# Fitting a helical minibinder to a YcnI-like protein

This site asks a binder to solve two chemical problems at once. One side carries acidic and basic side chains close together, so a charge that attracts one neighbor may repel the next. The other offers prolines, alanines and leucines, whose nonpolar surfaces must be matched by shape. The target is a YcnI-like domain-containing protein from Alphaproteobacteria, and the binder is a helical protein of 90 residues. Nothing here is measured: all structures and effects on binding are a model's predictions.

Target sequence: MDLLRPIAFALATFTAGATQAHVSIQPTTAAPGAYQVLRFGVGHGCSGDATTAVTIRIPPGTLAARPQPKPGWTLEVDREGDVVRAIRWRGGPLPADQFEEFVMLVHLPERAGPLAFPALQTCGARDTLWGEPTPPGGPRPRQPAPVVTLIPAPPPEGGHDHH

Starting binder: SLAEFLREELERQKRAERENAGKSPEEIRALAYEAIREFRERMRERGFDPDDPYLAEMIAAGELAALAGRAFDRSRRSVVEMLEWMLERL

Here is the predicted structure of the unmutated complex.
């Protein structure tokens, strides 16, 4: 009588896919009120499909946002009056096994604390939203928004002691 | 509560979408941004801080969620879809 081995051991190797597919941001910390270059990294497609657009929502309170042009991609800027509300790079494609950064220069708000830049990754007709909020003290969501934490600069040390 | 406020806002925006039916995509986009600005003001009046990091993140993500599933048309904004997404997350 043959014993069939259960397939349960085939399900034990899930550490790679769930934890490392998100849209990243660098740096992860910055000073309030700074002019800061933000780099949004995309290292995976959507279930193996190439990325054809990346859209970043600019959170309220951001004072300015200027996208970096990218060869092979068309820039779109969504505005409410003079306020940039979203930036989209459309084109590529970015093959699913390659990495690319999508870059902007922002004038950050003066208020300290976390600042989320939700991202919509488009792969042809399919979208992946990187925008699940992180509850205070709760677990990291499966599809988190990129976050820059604004940390006030230390107070000035005072004058130079001289003689 | 925040859920009660969001349900009131959802009904308001459903009426507005019916009233705005037939307007151009550009007009609907402009009206949606105006509606979001007014929603944030009403949120403050009801005692909820739309600049609190958690709420600000949820609002911003809801705006993008309203774009999900829209292939490559003119990316109309739907405040109704934004509010529905937010309510599902409460």
């Amino acid at each position: 009588m043959d014993l069939l081995r259960p397939i349960a051991f085939a399900l034990a190797t899930f550490t790679a896919g769930a934890t490392q597919a998100h849209v990243s941001i660098q740096p992860t910390t910055a000073a309030p009120g700074a002019y800061q270059v933000l780099r949004f990294g995309v290292g995976h497609g959507c279930s193996g499909d190439a990325t054809t657009a990346v859209t970043i929502r600019i959170p309220p309170g951001t004072l300015a946002a200027r996208p970096q042009p990218k060869p092979g991609w068309t820039l779109e800027v969504d505005r409410e009056g003079d306020v940039v509300r979203a930036i989209r790079w459309r084109g590529g494609p970015l093959p699913a096994d390659q990495f690319e950064e999508f870059v902007m220069l922002v004038h950050l708000p003066e208020r300290a604390g976390p600042l989320a830049f939700p991202a919509l990754q488009t792969c042809g007709a399919r979208d992946t939203l990187w925008g699940e909020p992180t509850p205070p003290g709760g677990p990291r969501p499966r599809q988190p928004a990129p976050v820059v934490t604004l940390i006030p600069a230390p107070p000035p040390e005072g004058g130079h002691d001289h003689h | 509560s925040l859920a009660e406020f969001l349900r009131e806002e959802l009904e308001r925006q459903k009426r507005a979408e019916r009233e705005n039916a037939g307007k151009s995509p550009e007009e609907i986009r402009a009206l949606a941004y105006e509606a979001i600005r007014e929603f944030r003001e009403r949120m403050r009046e009801r005692g909820f801080d739309p600049d609190d990091p958690y709420l600000a993140e949820m609002i911003a993500a809801g705006e993008l969620a309203a774009l999900a599933g829209r292939a490559f048309d003119r990316s109309r904004r739907s405040v109704v879809e934004m509010l529905e997404w937010m309510l599902e997350r409460l």

At the start, binder helix 2 faces the charged patch around target D78, E80 and R85. Helix 3 lies across target P118 and L129 and reaches the proline-rich loop at target P133 to P136. A binder loop and helix 4 complete the interface.

Each candidate is made from the best design so far, the incumbent, and compared with it. Residues belong to the binder unless labeled as the target's.

## Helix 2 and its surroundings

After E34K+A60G+R70W, predicted binding deteriorates sharply. E34 in helix 2 and R70 in the loop only graze target E80 and D127, respectively, and their replacements find no lasting partner. In helix 3, A60 rests its methyl group on target P118, whereas glycine merely brushes that proline and target R57. Other losses include the backbone hydrogen bond from G69 to target D127 and the salt bridge from R77 to target D78. Glycine may both remove packing and loosen the helix, but the three mutations cannot be judged separately.

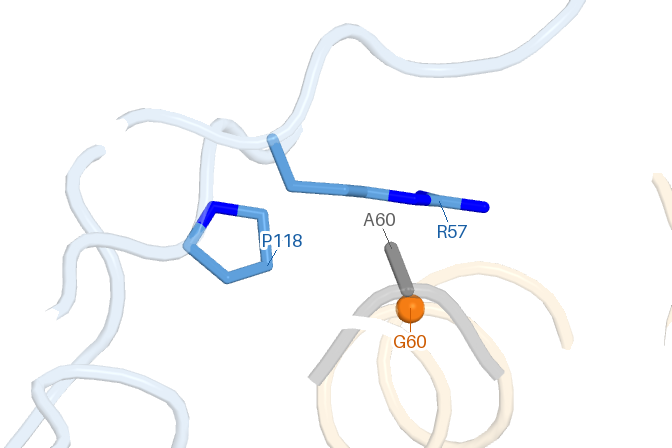
A60G beside target R57 and P118, with the old side chain in gray, the new residue in orange and target residues in blue. Throughout, dashed lines are the polar contacts of just the one model drawn; a bond that most other predictions lack is treated as absent in the text.

The binder bearing R40K is predicted to hold the target far less well than the incumbent. R40, in helix 2, lies against target P60, which lysine hardly reaches. E63 also stops packing against target R57, and a new salt bridge from R89 to target E132 does not compensate. Since the positive charge is preserved, arginine's length and flat guanidinium group are probably what suit the proline ring.

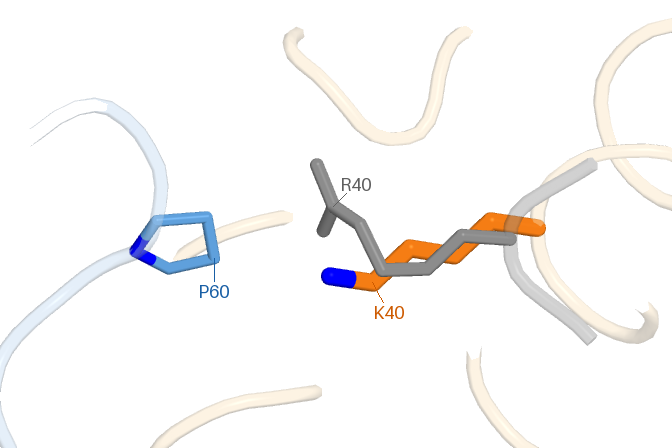
R40K beside target P60.

The model suggests that Y33W lowers affinity. Y33, also in helix 2, sits against target E80 and R85. Tryptophan keeps both contacts and adds target D78, so the contacts alone do not explain the decline. The larger ring may simply fit this polar surface less comfortably.

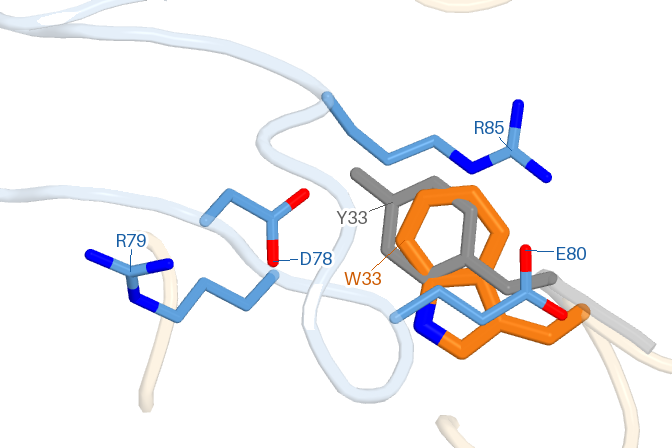
Y33W with target D78, R79, E80 and R85.

## Helix 3 and the nonpolar surface

The predicted consequence of Y54K is greatly weakened binding. Y54, near the beginning of helix 3, lies along target P133, T134, P135 and P136. With lysine there, the model cannot place the binder reliably, so no new contacts can be described. Aromatic rings pack well against prolines, and a flexible, charged chain is probably a poor substitute.

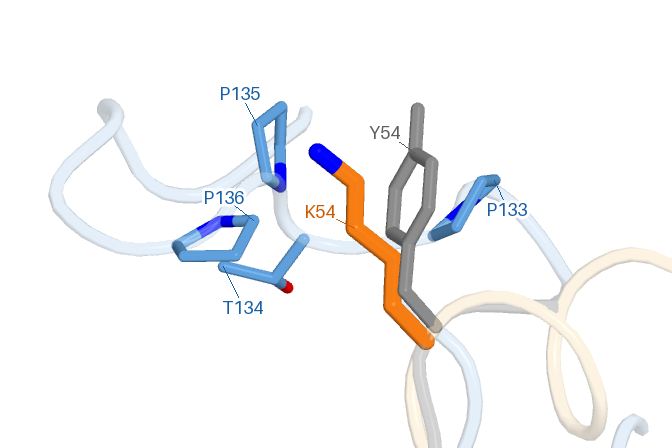
Y54K laid onto the incumbent's pose, with target P133 to P136.

By the model's reckoning, the E57L variant is a weaker binder than the incumbent. E57 contacts target A116 and P133, and leucine adds target P118. Y33 and A61 also gain contacts, but P53 leaves target P114, and Y54 loses target T134 and P135. The branched side chain may win its local packing by displacing the beginning of the helix.

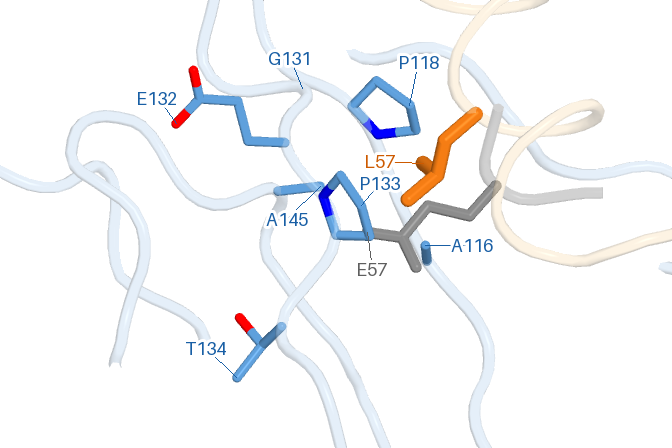
E57L among target residues including A116, P118 and P133.

For A65I, the computed verdict is that binding is destabilized. A65 only skims target L129, while isoleucine packs against it. Meanwhile P53 loses target P114, G69 loses its hydrogen bond to target D127, and R77 loses its salt bridge to target D78. Extra bulk on helix 3 seems to shift how the whole binder sits.

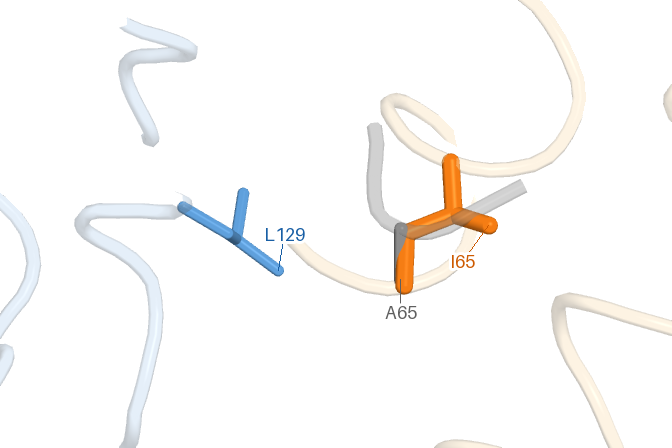
A65I beside target L129.

Modeled binding after Y54V falls steeply. Where tyrosine covers target P133 to P136, valine makes no stable contact. A61 also loses target P118, although A68 gains target L120 farther along. Taken with the lysine result, this suggests that the target loop needs a broad ring with enough reach, and that hydrophobicity alone is insufficient. The starting design is still the incumbent.

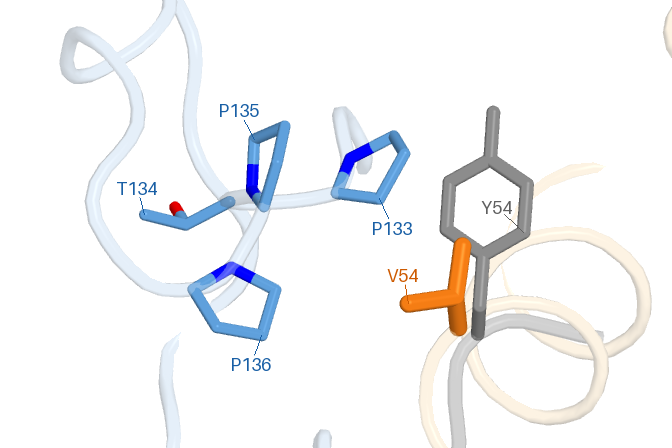
Y54V with target P133, T134, P135 and P136.

## The binder loop and the helices around it

The binder carrying R74Y is expected to stick to the target better than the incumbent. R74, in the loop after helix 3, has no settled partner, but tyrosine packs against target D78. Arginine might look the natural match for an aspartate, yet a more rigid ring apparently makes better use of this position. The gain comes despite R77 moving close to the like charge of target R85. R74Y is carried forward.

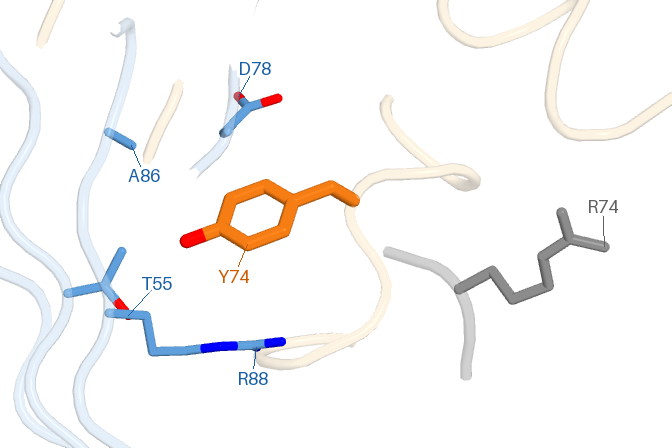
R74Y with target T55, D78, A86 and R88, the old binder laid onto the new pose.

The model suggests that I28L+R76S+R89Q raises affinity. Position 28 in helix 2 and position 76 in the loop make no persistent target contact before or after. In helix 4, Q89 settles against target P133, which arginine only grazed. Within the loop, F72 gains target V77 and R70 makes a backbone hydrogen bond to target R88. R77 loses its salt bridge to target D78 but also escapes the nearby charge of target R85. Better packing and less repulsion may both contribute, though no single mutation can take the credit. All three join the incumbent.

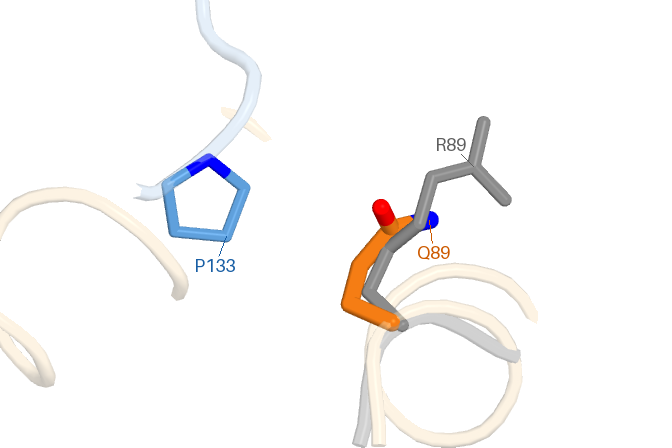
R89Q beside target P133.

The expected consequence of R37N+Y54W+L64Y is much weaker binding. In the incumbent, R37 forms a salt bridge with target E80, Y54 covers the proline-rich loop, and L64 nestles among target R57, P118, A119 and L129. The candidate has no trustworthy bound arrangement. Asparagine removes a charge, and both aromatic replacements add bulk at occupied sites, so any of them could be responsible. None is kept.

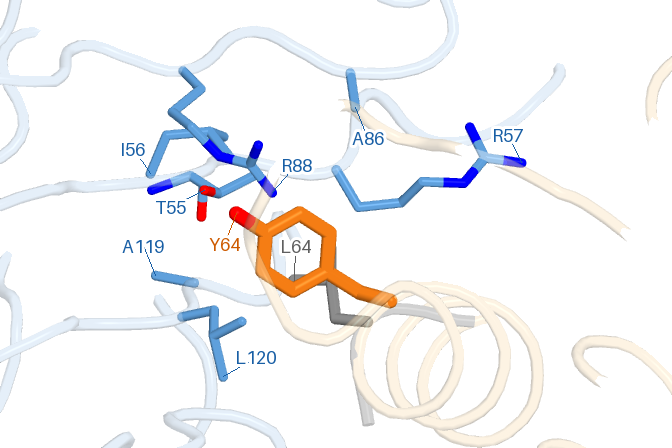
L64Y laid onto the incumbent's pose, near target residues including R57, A119 and L120.

By the model's estimate, the A71G variant is a stronger binder than the incumbent. Alanine and glycine alike make only glancing contact with target R88, so the differences lie elsewhere. F72 gains target I87, A68 gains target L120 and E57 regains target P133, while R70 gives up its hydrogen bond to target R88. Glycine permits backbone angles that alanine disfavors, which may let the loop seat its other residues better. A71G is carried forward.

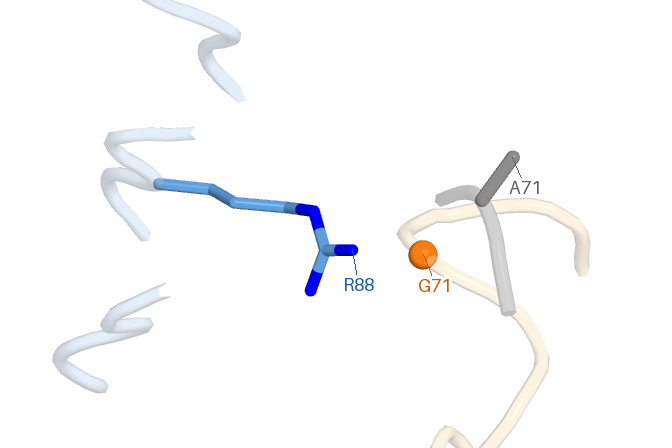
A71G beside target R88.

F72V is judged by the model to be strongly destabilizing for binding. The phenylalanine spreads from the loop across the target's strands, touching target T55, E76, V77, D78, A86, I87 and R88. Valine holds none of these, and E57 loses target P133. Even charged side chains have nonpolar stems, and the ring probably covers a surface that valine is too short to reach.

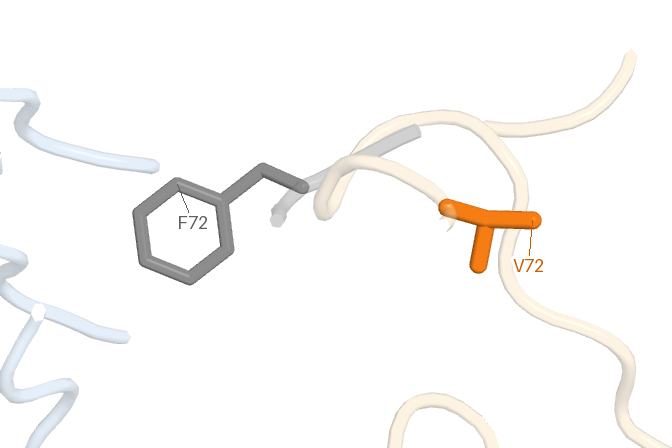
F72V, with the old binder laid onto the new pose.

After G69Y, predicted binding declines. The backbone hydrogen bond from G69 to target D127 disappears, and tyrosine finds no steady contact in return. Y74 loses the hydrogen bond it makes to target D78 in the incumbent, Y33 stops packing on that aspartate, and E57 leaves target P133. The loop's shape may depend on glycine's small size or backbone freedom here.

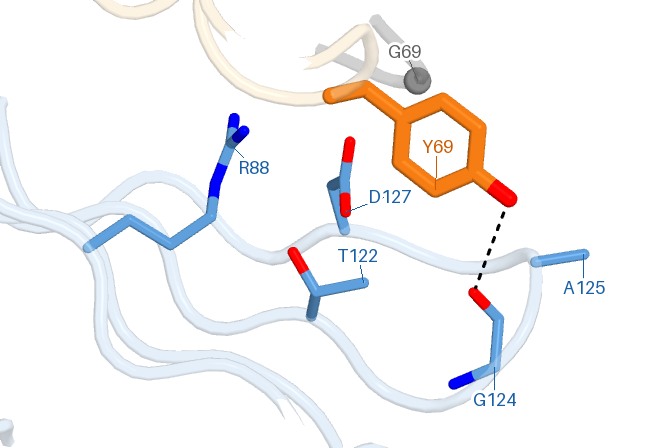
G69Y with target R88, T122, G124, A125 and D127.

## The contact faces of helices 3 and 2

The binder bearing A61F is predicted to grip the target far more weakly than the incumbent. A61, in helix 3, fits against target P118 and G131. Phenylalanine keeps target G131 but trades the proline for target L129 and E132. E57 gains a hydrogen bond to the backbone of target T134, yet packing is lost between A68 and target L120, Y74 and target D78, and W85 and target L129. The ring probably acts as a wedge where the helix needs to lie close.

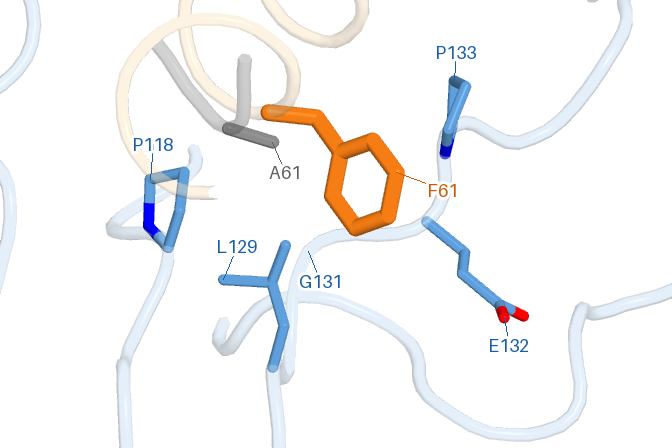
A61F with target P118, L129, G131, E132 and P133.

The model suggests that E57A leaves affinity about where it was. Glutamate's packing against target A116 and P133 gives way to faint contacts with these and with target P118 and G131, and Q89 loses target P133. Neither the charge nor the length of E57 seems essential. With no clear gain, the incumbent stays.

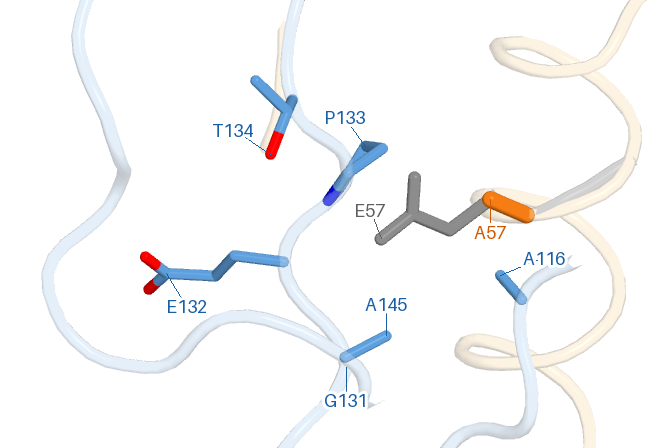
E57A among target residues including A116, G131 and P133.

The computed consequence of E57Q is roughly preserved binding. Glutamine keeps target A116 and P133, adds target A145 and forms a hydrogen bond to the backbone of target E132, while M58 loses target P133. A new hydrogen bond may be worth little when it replaces one to water. Position 57 thus appears to accept small or unbranched polar residues more readily than leucine, although leucine was tried in the starting design. E57 is retained.

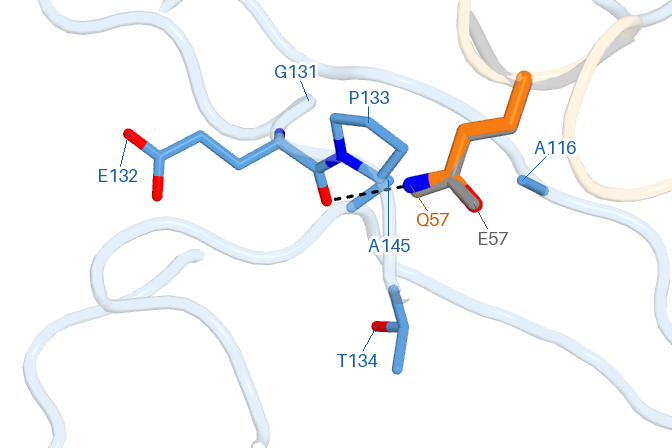
E57Q among target residues including A116, E132, P133 and A145.

For Y33R, the predicted verdict is a large loss of binding. In the incumbent, Y33 of helix 2 forms a hydrogen bond to target D78 and packs against target D78, R79, E80 and R85. Arginine keeps target E80, forms a salt bridge with target D78 and bonds to the backbone of target R79, but it brings positive charge close to target R85. The loop residues A68, F72 and Y74 also lose packing. Repulsion may contribute, and the earlier tryptophan result suggests that tyrosine's particular size and hydroxyl group matter too. Y33 stays.

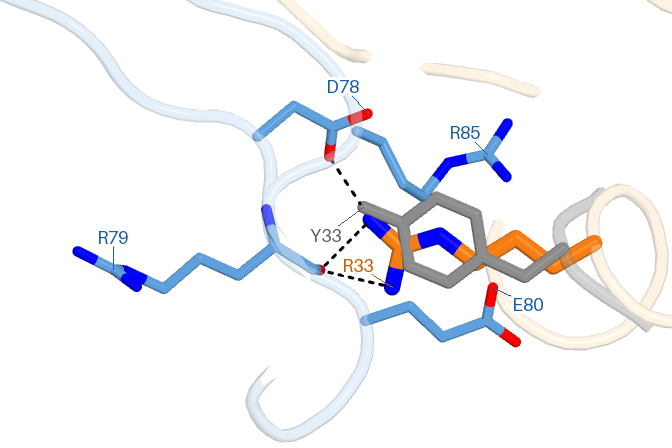
Y33R with target D78, R79, E80 and R85.

## The whole interface

The best design carries I28L+A71G+R74Y+R76S+R89Q. It is predicted to bind far better than the starting design, and its interface is modeled with confidence.

Final binder: SLAEFLREELERQKRAERENAGKSPEELRALAYEAIREFRERMRERGFDPDDPYLAEMIAAGELAALAGRGFDYSSRSVVEMLEWMLEQL

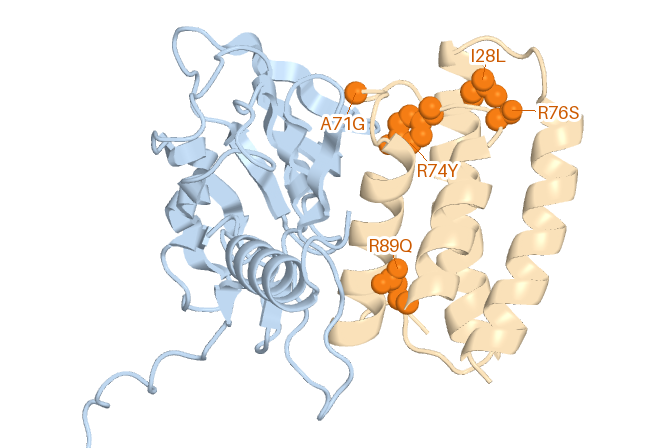
The final complex, with the target in pale blue, the binder in pale orange and the side chains that differ from the start as orange spheres.

The predictions favor aromatic rings on both sides of this site: Y54 along the target's proline-rich loop, F72 across its strands, and Y33 and Y74 around target D78. They also favor arginine at position 40 against target P60. R37 and E63 supply salt bridges, while L64, W85 and Q89 supply packing, though none of these is tested alone.

Between the rings, the predictions favor small residues. Alanines at 61 and 65, and possibly 60, appear to let helix 3 lie close to target P118 and L129, and glycines at 69 and 71 suit the loop. Position 57 is more tolerant, accepting glutamate, glutamine or alanine.

The changes to avoid, by the same predictions, are trading the rings at 54 and 72 for smaller or charged residues, adding hydrophobic bulk beneath helix 3, and placing a larger ring or a positive charge at position 33 beside target R85. An added contact is expected to help most when the rest of the interface stays seated.